Mutations in a nanobody designed against ribosomal protein uL29

The target is uL29, a protein of the large ribosomal subunit, from Candidatus Uhrbacteria. The site is a mostly helical surface that takes in the N-terminus. All structures and outcomes described here are computed, and real binding may differ.

Target sequence: MKGKELATATSQELSQMLMQQQAELRTFQSQLASNQLSNVRAVRKVRKQIARIQTFLSKKKVTPTTVV

Starting nanobody sequence: QVQLVESGGGSVQAGGSLRLSCVASGDTIFLYVLGWFRQAPGKEREGVAALSRILDDTYYADSVKGRFTVSLDNAKNTVYLQMNSLKPEDTALYYCAAARNILSPFDSLGGYDYWGQGTQVTVSA

Predicted starting complex, target first:
Amino acid sequence: MKGKELATATSQELSQMLMQQQAELRTFQSQLASNQLSNVRAVRKVRKQIARIQTFLSKKKVTPTTVV
Amino acid sequence: QVQLVESGGGSVQAGGSLRLSCVASGDTIFLYVLGWFRQAPGKEREGVAALSRILDDTYYADSVKGRFTVSLDNAKNTVYLQMNSLKPEDTALYYCAAARNILSPFDSLGGYDYWGQGTQVTVSA
Repeated sequence: MKGKELATATSQELSQMLMQQQAELRTFQSQLASNQLSNVRAVRKVRKQIARIQTFLSKKKVTPTTVV
Repeated sequence: QVQLVESGGGSVQAGGSLRLSCVASGDTIFLYVLGWFRQAPGKEREGVAALSRILDDTYYADSVKGRFTVSLDNAKNTVYLQMNSLKPEDTALYYCAAARNILSPFDSLGGYDYWGQGTQVTVSA
């Protein structure tokens, strides 16, 4: 997903996406340990997406919140 | 929840073209894979084309490769299937499908969480 799409996501949506994609990656890497090399490129792309989500999530945490 | 609504089906002569549309609504930001399936009468539903929003990958069945193109307009939440050089064998009910997972095979029915009602494509000789 591109930055435009992630920029419009709420902090809750980004956290849910992060949790889901990290869980799916862990399961997939466990399956790769049983010699399914065709998906190494997919793992790399998912890791890149996770890092992008974390960046956008971090940007939202530095935005001032006007809560009283 | 997610709703998928297909349109653009119809009747054409062999060699003709059609473009199918599928509009997604609801919690669409979690739809990571979007695909097209088809089912001819008396046959099993089969994968036609798919794309991943995460992997930037596309899938095409061998029988449609080079003739069909899947594309996405993120601004409209709409996935398209451009079908060129249509053959009578392409006659089927075409379904839009979407997945919340990233890593299931693109042509696996069980990998898709949401399905449209289908749009009929009929190709006459």

Numbering runs sequentially along each chain rather than by an antibody scheme. Initially, the binder's CDR1 loop lies over target Met1 and the stretch from Ala9 to Gln21. CDR2 reaches target Met1, Glu5 and the helix around Lys45, while CDR3 meets target Gln20 to Phe28, along with Val46. Each variant is made from and compared with the working design, the best so far, beginning with the starting nanobody. Mutations always refer to the binder.

1. Once Tyr32Leu/Ser104Gly is in the sequence, predicted affinity is lower. Tyr32 in CDR1 contacts target Met1 and Gln21 and hydrogen-bonds to Gln20, whereas Ser104 in CDR3 only grazes target Glu24. The variant cannot be placed reliably on the target. Leucine has no side-chain hydroxyl for hydrogen bonding, and glycine may loosen the loop, so either could contribute.

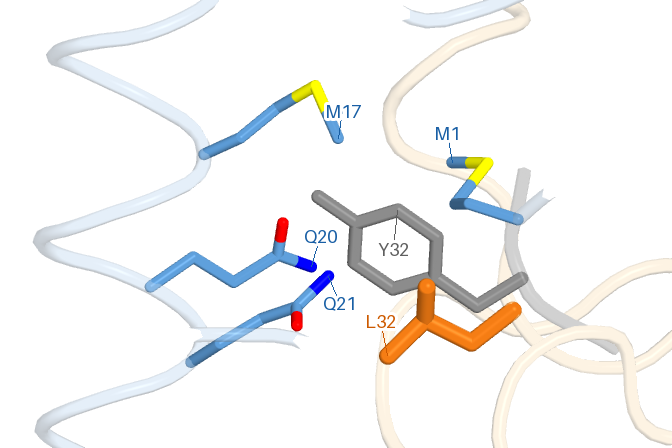
Tyr32Leu near target Met1, Gln20 and Gln21, with the old side chain gray, the new one orange and target residues blue. Here and below, any dashes link polar atoms that lie close in one sampled model; the text goes by what most predictions agree on, which may be fewer bonds.

2. Per the model, Asp56Glu/Asp57Glu probably enhances recognition of the target greatly. In CDR2, Asp56 has no stable partner, but Glu56 forms a salt bridge with target Arg52 and a hydrogen bond to the Met1 backbone. Glu57 keeps its predecessor's salt bridge to target Lys45, lies against that residue and adds a hydrogen bond to Asn39. An extra methylene apparently brings each carboxylate within reach of more partners. This becomes the working design.

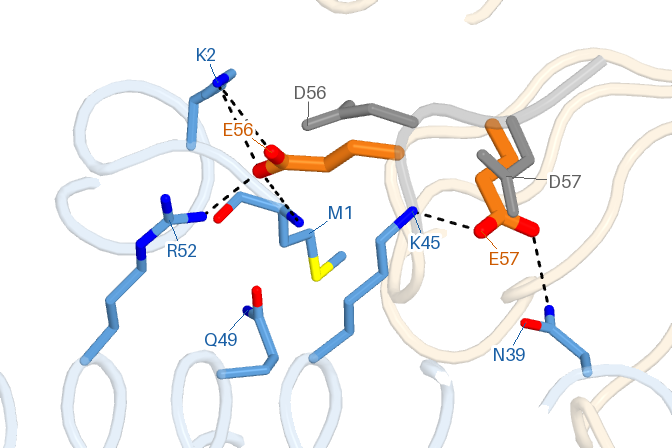
Asp56Glu/Asp57Glu with target Met1, Asn39, Lys45 and Arg52.

3. The binder bearing Asn101Pro/Ile102Val/Leu103Asn is expected to hold the target far less well than the working design. Asn101 is marginal to the interface, but Ile102 and Leu103 together cover target Glu24, Thr27 and Phe28, with the Ile102 backbone hydrogen-bonded to Glu24. No dependable complex emerges, and the loss cannot be assigned among these three adjacent CDR3 changes.

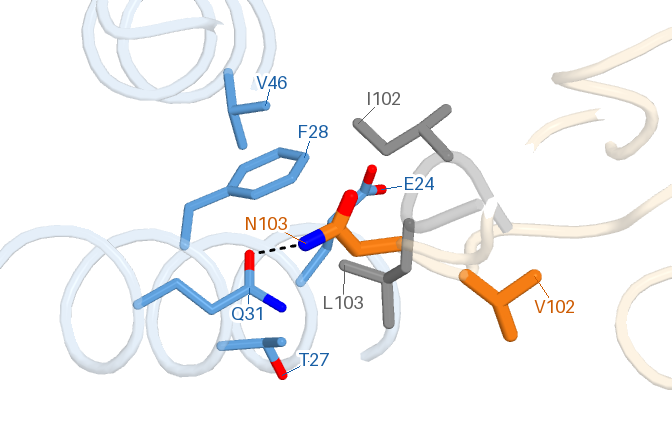
Ile102Val/Leu103Asn with target Glu24, Thr27 and Phe28.

4. Asn101Pro/Leu103Asn is likely a large setback for predicted binding. Pro101 only brushes target Glu24, and Asn103 keeps just Phe28 of the leucine's target partners. CDR2 also loses some packing. A large loss thus occurs even without Val102. Proline may constrain the loop unfavorably, or asparagine may cover this patch poorly.

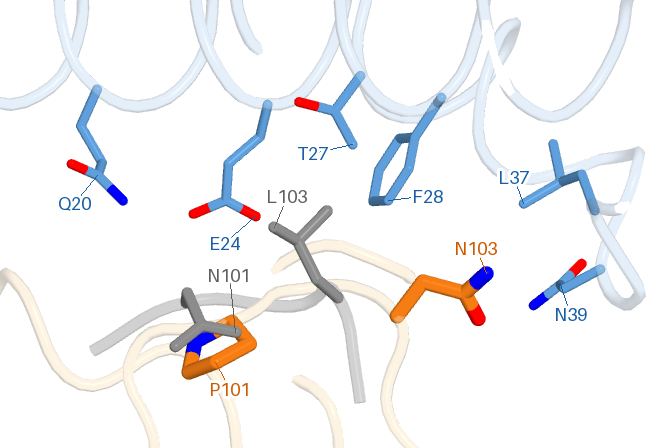
Asn101Pro/Leu103Asn with target Gln20, Glu24, Thr27 and Phe28.

5. With Glu56Asp/Ile102Leu in place, computed affinity falls. Leu102 reproduces the isoleucine's contacts with target Glu24 and Phe28. Asp56, however, gives up the links to target Arg52 and Met1, and binder Glu57 no longer rests against target Lys45. The shorter acid is the more plausible cause.

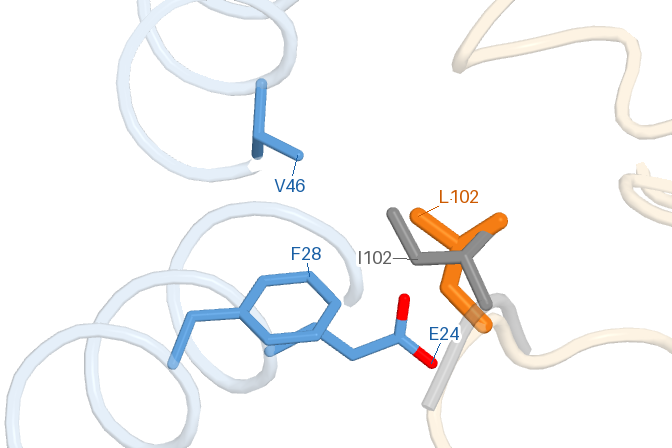
Ile102Leu with target Glu24, Phe28 and Val46.

6. According to the model, Arg53His/Asn101Gly probably impairs recognition severely. Arg53 in CDR2 holds the target's N-terminal end through a backbone-to-backbone hydrogen bond with Met1 and a salt bridge with Glu5. The variant's position is uncertain. Histidine, shorter and mostly neutral, would struggle to keep that bridge, while Gly101 could make CDR3 more flexible.

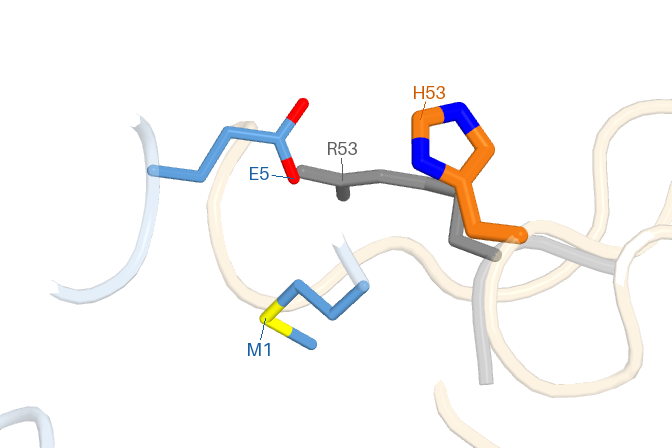
Arg53His with target Met1 and Glu5.

7. A binder carrying Tyr32Glu/Ile54Tyr/Leu103Ile is predicted to stick much more weakly than the working design. The replaced residues span all three loops: Tyr32 bonds to target Gln20, Ile54 nestles among target Met1, Gln21 and Gln49, and Leu103 covers target Glu24, Thr27 and Phe28. No credible binding mode results. Burying a charge at 32 or crowding a ring into 54 are possible explanations.

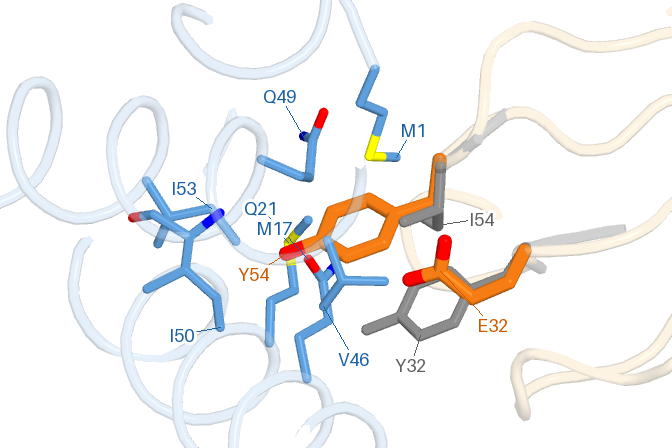
Tyr32Glu/Ile54Tyr, laid onto the earlier design's pose, with target Met1, Met17, Gln21 and Gln49.

8. Tyr32Asp/Arg53Lys is likely a major step backward in modelled binding. It alters the binder residues that engage target Gln20 and Glu5, and the complex is no longer well defined. Aspartate offers neither the reach nor the surface of tyrosine. Lysine keeps the positive charge but lacks arginine's forked hydrogen-bonding group, although its own effect is not isolated.

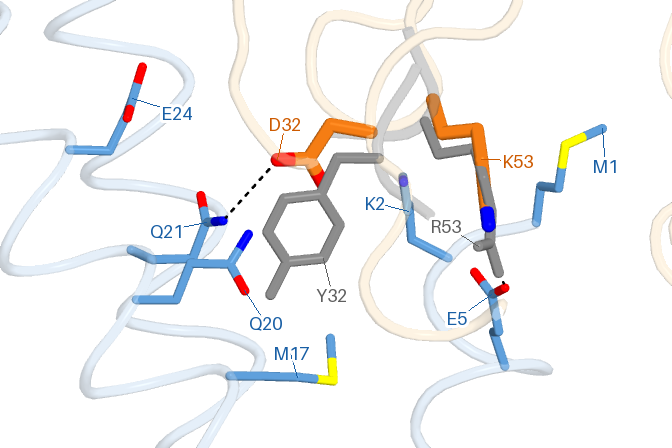
Tyr32Asp/Arg53Lys with target Glu5, Met17, Gln20 and Gln21.

9. Once Glu56Asp/Asn101Ala is introduced, expected affinity drops. Ala101 skims target Gln20 and Glu24 just as asparagine does. Asp56 merely grazes target Lys2, without the bonds to Arg52 and Met1, and binder residues 54, 57 and 103 each lose some packing. The agreement with variant 5 supports the inference that length, as well as charge, matters at 56.

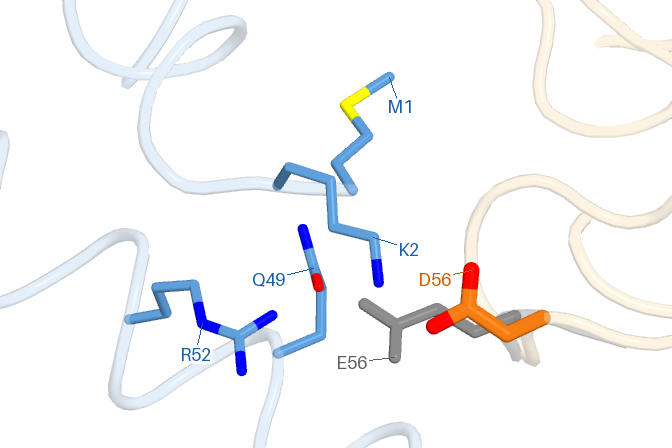
Glu56Asp with target Met1, Lys2, Gln49 and Arg52.

10. In the model, Tyr32Leu/Glu57Asn probably weakens recognition sharply. Leu32 loses the hydrogen bond to target Gln20 and makes only glancing contact with Met1 and Gln21. Neutral Asn57 engages neither target Lys45 nor Asn39, and the neighboring Glu56 loses its bridge to target Arg52. Polar anchors in both CDR1 and CDR2 disappear, which may explain the size of the decline.

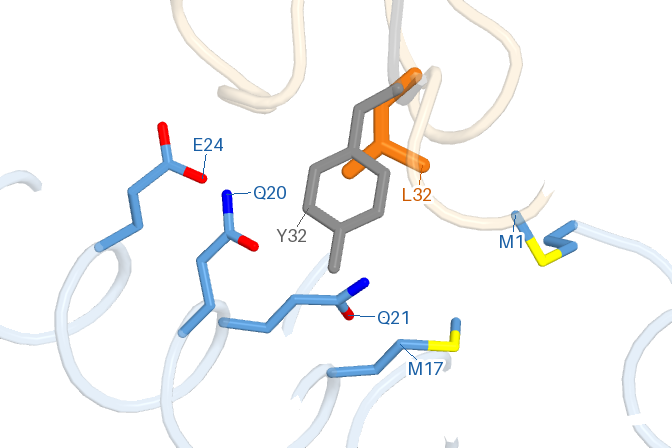
Tyr32Leu with target Met1, Gln20 and Gln21.

11. The binder bearing Ile102Val/Leu103Asn/Phe106Trp is predicted to stick better than the working design. Val102 preserves the isoleucine's contacts, while Asn103 hydrogen-bonds to target Glu24 and still touches Thr27 and Phe28. Binder Arg100 loses its backbone bond to target Gln20. Neither residue at 106 contacts the target consistently, so contacts cannot explain any contribution from tryptophan. Since Val102 and Asn103 are accepted here, Pro101 becomes the main suspect in variants 3 and 4. All three mutations are carried forward.

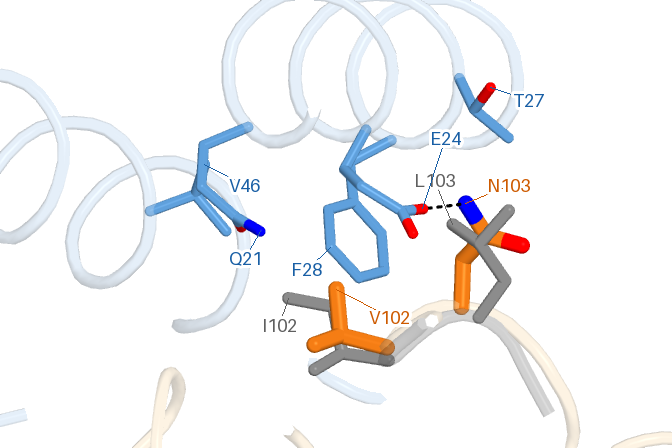
Ile102Val/Leu103Asn with target Glu24, Thr27 and Phe28.

12. Ile54Met/Val102Gly is likely a large setback for computed affinity. Met54 still touches target Met1 and Gln21, but meets Gln49 through a backbone hydrogen bond instead of packing. Gly102 retains the backbone bond to target Glu24 yet has no side chain to lay against Glu24 and Phe28, and binder Asn103 also leaves Phe28. Uncovering that aromatic ring plausibly accounts for much of the loss.

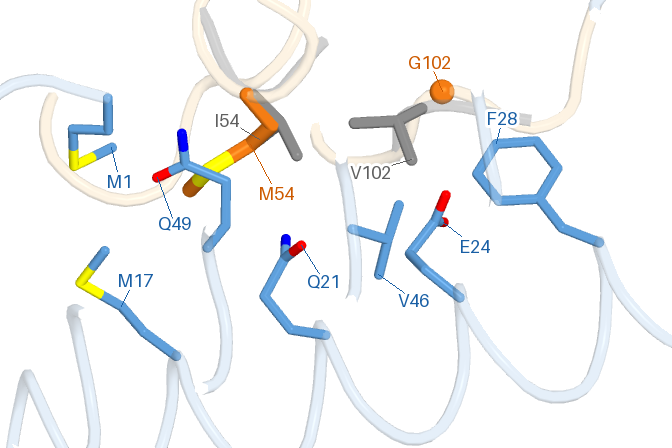
Ile54Met/Val102Gly with target Met1, Gln21, Glu24, Phe28 and Gln49.

13. Once Phe30Tyr/Asn103His is in the sequence, predicted affinity is higher. Tyr30 in CDR1 keeps the ring's contacts with target Glu13, Gln16 and Met17 and adds a hydrogen bond to Gln16. His103 bonds to target Glu24 through both backbone and side chain, and lies against Glu24, Thr27 and Phe28. Both polar rings seem suited to surfaces that reward packing and hydrogen bonding together. The pair joins the working design.

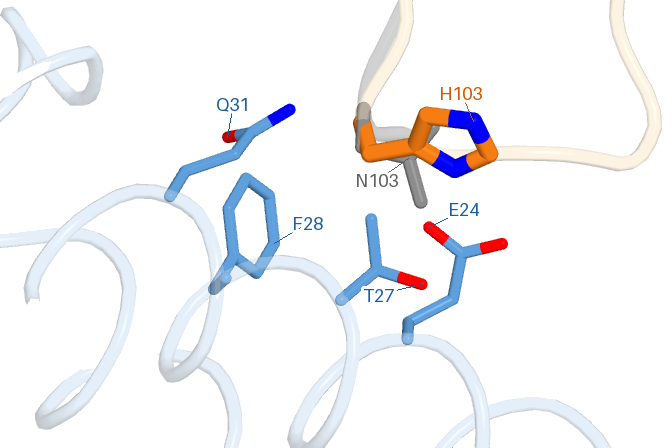
Asn103His with target Glu24, Thr27, Phe28 and Gln31.

14. Per the model, Ile29Val/Glu56Ser probably impairs recognition greatly. In the working design, Ile29 touches target Met1, Glu13 and Met17, and Glu56 now bridges to both target Lys2 and Arg52 while hydrogen-bonding to Gln49. The variant has no reliable placement. Short, uncharged serine cannot form those salt bridges, and valine may fill the CDR1 contact less completely.

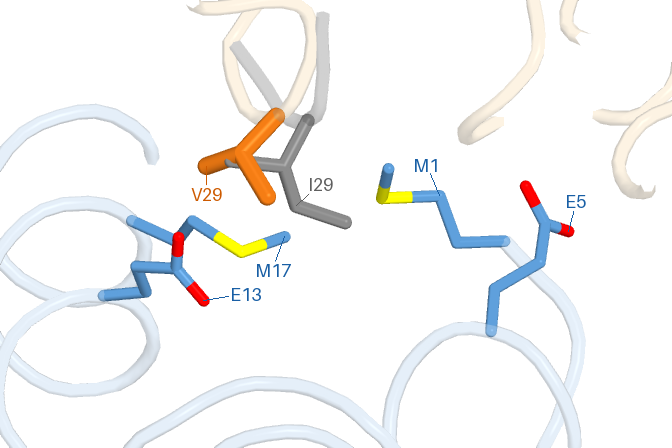
Ile29Val, laid onto the earlier design's pose, with target Met1, Glu13 and Met17.

15. The binder bearing Tyr30Phe/Tyr32Gln/His103Gly is expected to grip far less well than the working design. Its orientation is unresolved. The mutations remove the hydroxyl facing target Gln16, the ring against target Met17 and Gln20, and the side chain covering target Glu24, Thr27 and Phe28. Earlier working designs tolerate Phe30, so the other two changes are likelier causes.

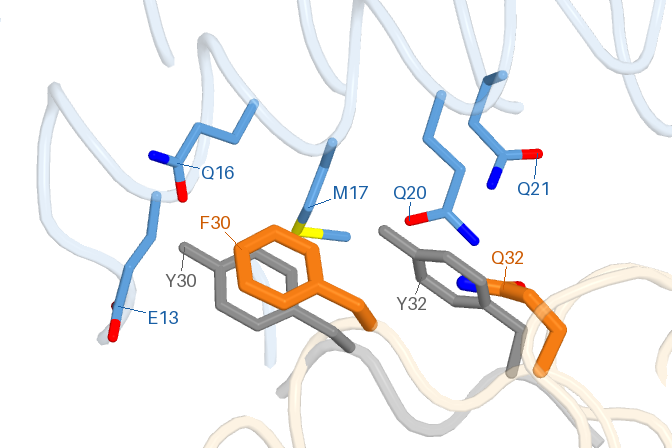
Tyr30Phe/Tyr32Gln with target Gln16, Met17 and Gln20.

16. Tyr30Arg/Leu55Phe is likely a severe loss for predicted binding. Tyr30 lies over target Glu13, Gln16 and Met17, while Leu55 in CDR2 fits against target Phe28, Ala42 and Lys45. No trustworthy complex is obtained. Flexible arginine may be a poor substitute for a ring despite the nearby acid, and phenylalanine may overfill the leucine's space.

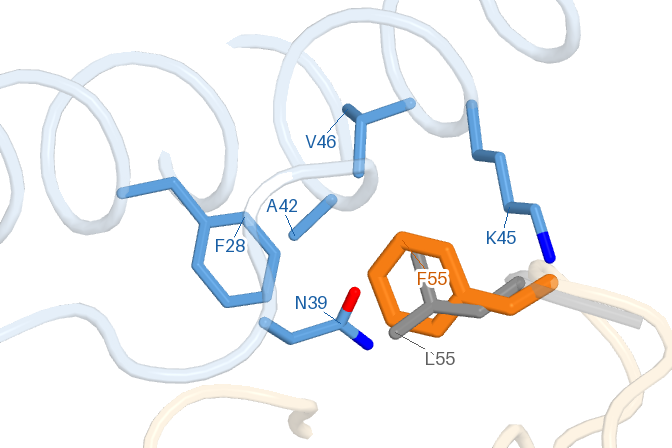
Leu55Phe, laid onto the earlier design's pose, with target Phe28, Ala42 and Lys45.

17. With Tyr30Lys/Tyr32Thr/Val102Tyr present, modelled affinity is much lower. Both CDR1 rings that flank target Met17 are removed, and a large ring replaces the compact valine beside target Glu24 and Phe28. The binder's position is again indeterminate, so lost packing in CDR1 cannot be distinguished from crowding in CDR3.

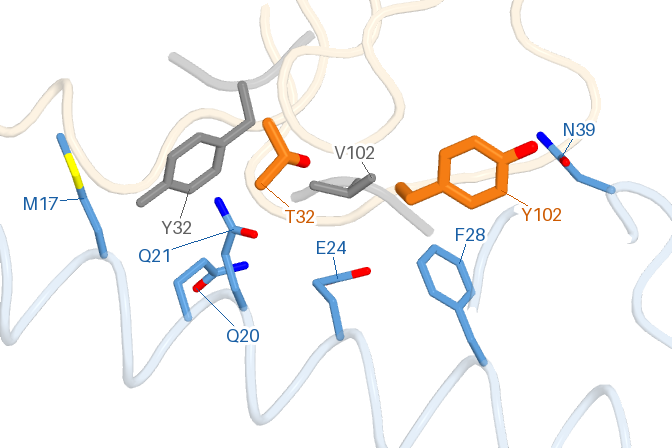
Tyr32Thr/Val102Tyr with target Met17, Gln20, Glu24 and Phe28.

18. According to the model, Arg53Ala/Val102Tyr probably damages recognition heavily. Alanine cannot supply the arginine's salt bridge to target Glu5 and offers little surface to Met1. Tyr102 may again be too bulky beside target Glu24 and Phe28. With no well-defined complex, both explanations remain tentative.

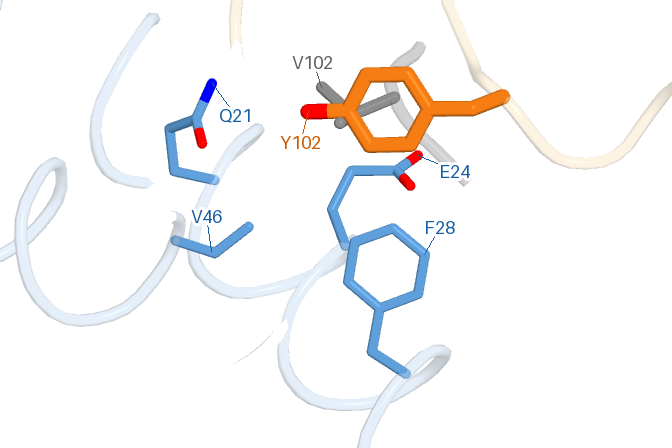
Val102Tyr with target Gln21, Glu24, Phe28 and Val46.

The best design overall is variant 13, which differs from the start by Phe30Tyr/Asp56Glu/Asp57Glu/Ile102Val/Leu103His/Phe106Trp. It is predicted to bind far better than the starting nanobody, with a confidently modelled interface.

Final sequence: QVQLVESGGGSVQAGGSLRLSCVASGDTIYLYVLGWFRQAPGKEREGVAALSRILEETYYADSVKGRFTVSLDNAKNTVYLQMNSLKPEDTALYYCAAARNVHSPWDSLGGYDYWGQGTQVTVSA

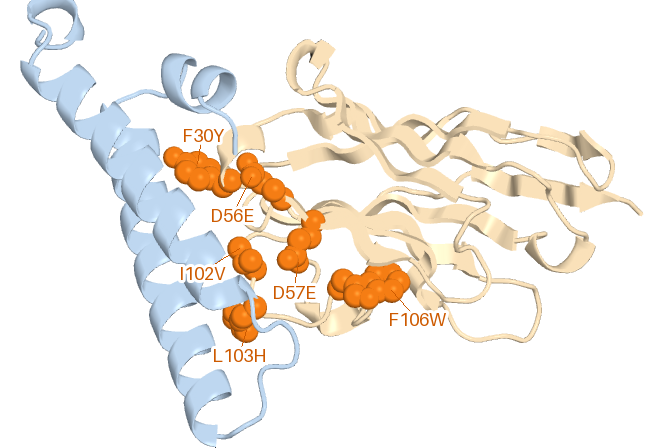
The whole final complex, with the target pale blue, the binder pale orange and side chains that differ from the start as orange spheres.

Because every variant combines mutations, preferences at individual positions are inferences. In CDR2, the predictions favor long acids: Glu56 for target Lys2, Gln49 and Arg52, and Glu57 for target Asn39 and Lys45. This pair gives the largest predicted gain. They also favor keeping Arg53 for target Met1 and Glu5, and the aliphatic Ile54 and Leu55 for the surface running from target Met1 and Gln21 to Phe28 and Ala42.

In CDR1, the predictions favor Ile29 and two tyrosines at 30 and 32, which surround target Met17 and hydrogen-bond to Gln16 and Gln20. Every variant replacing Tyr32 fares worse. In CDR3, they favor a compact aliphatic residue at 102 and a side chain at 103, such as histidine, that both bonds to target Glu24 and covers Thr27 and Phe28. Trp106 is retained without an evident interface role.

The predictions argue against shortening or neutralizing the acid at 56, neutralizing 57, replacing Arg53 and removing the CDR1 rings. They also disfavor aromatic bulk at 54, 55 or 102, proline at 101, and glycine along 101 to 104.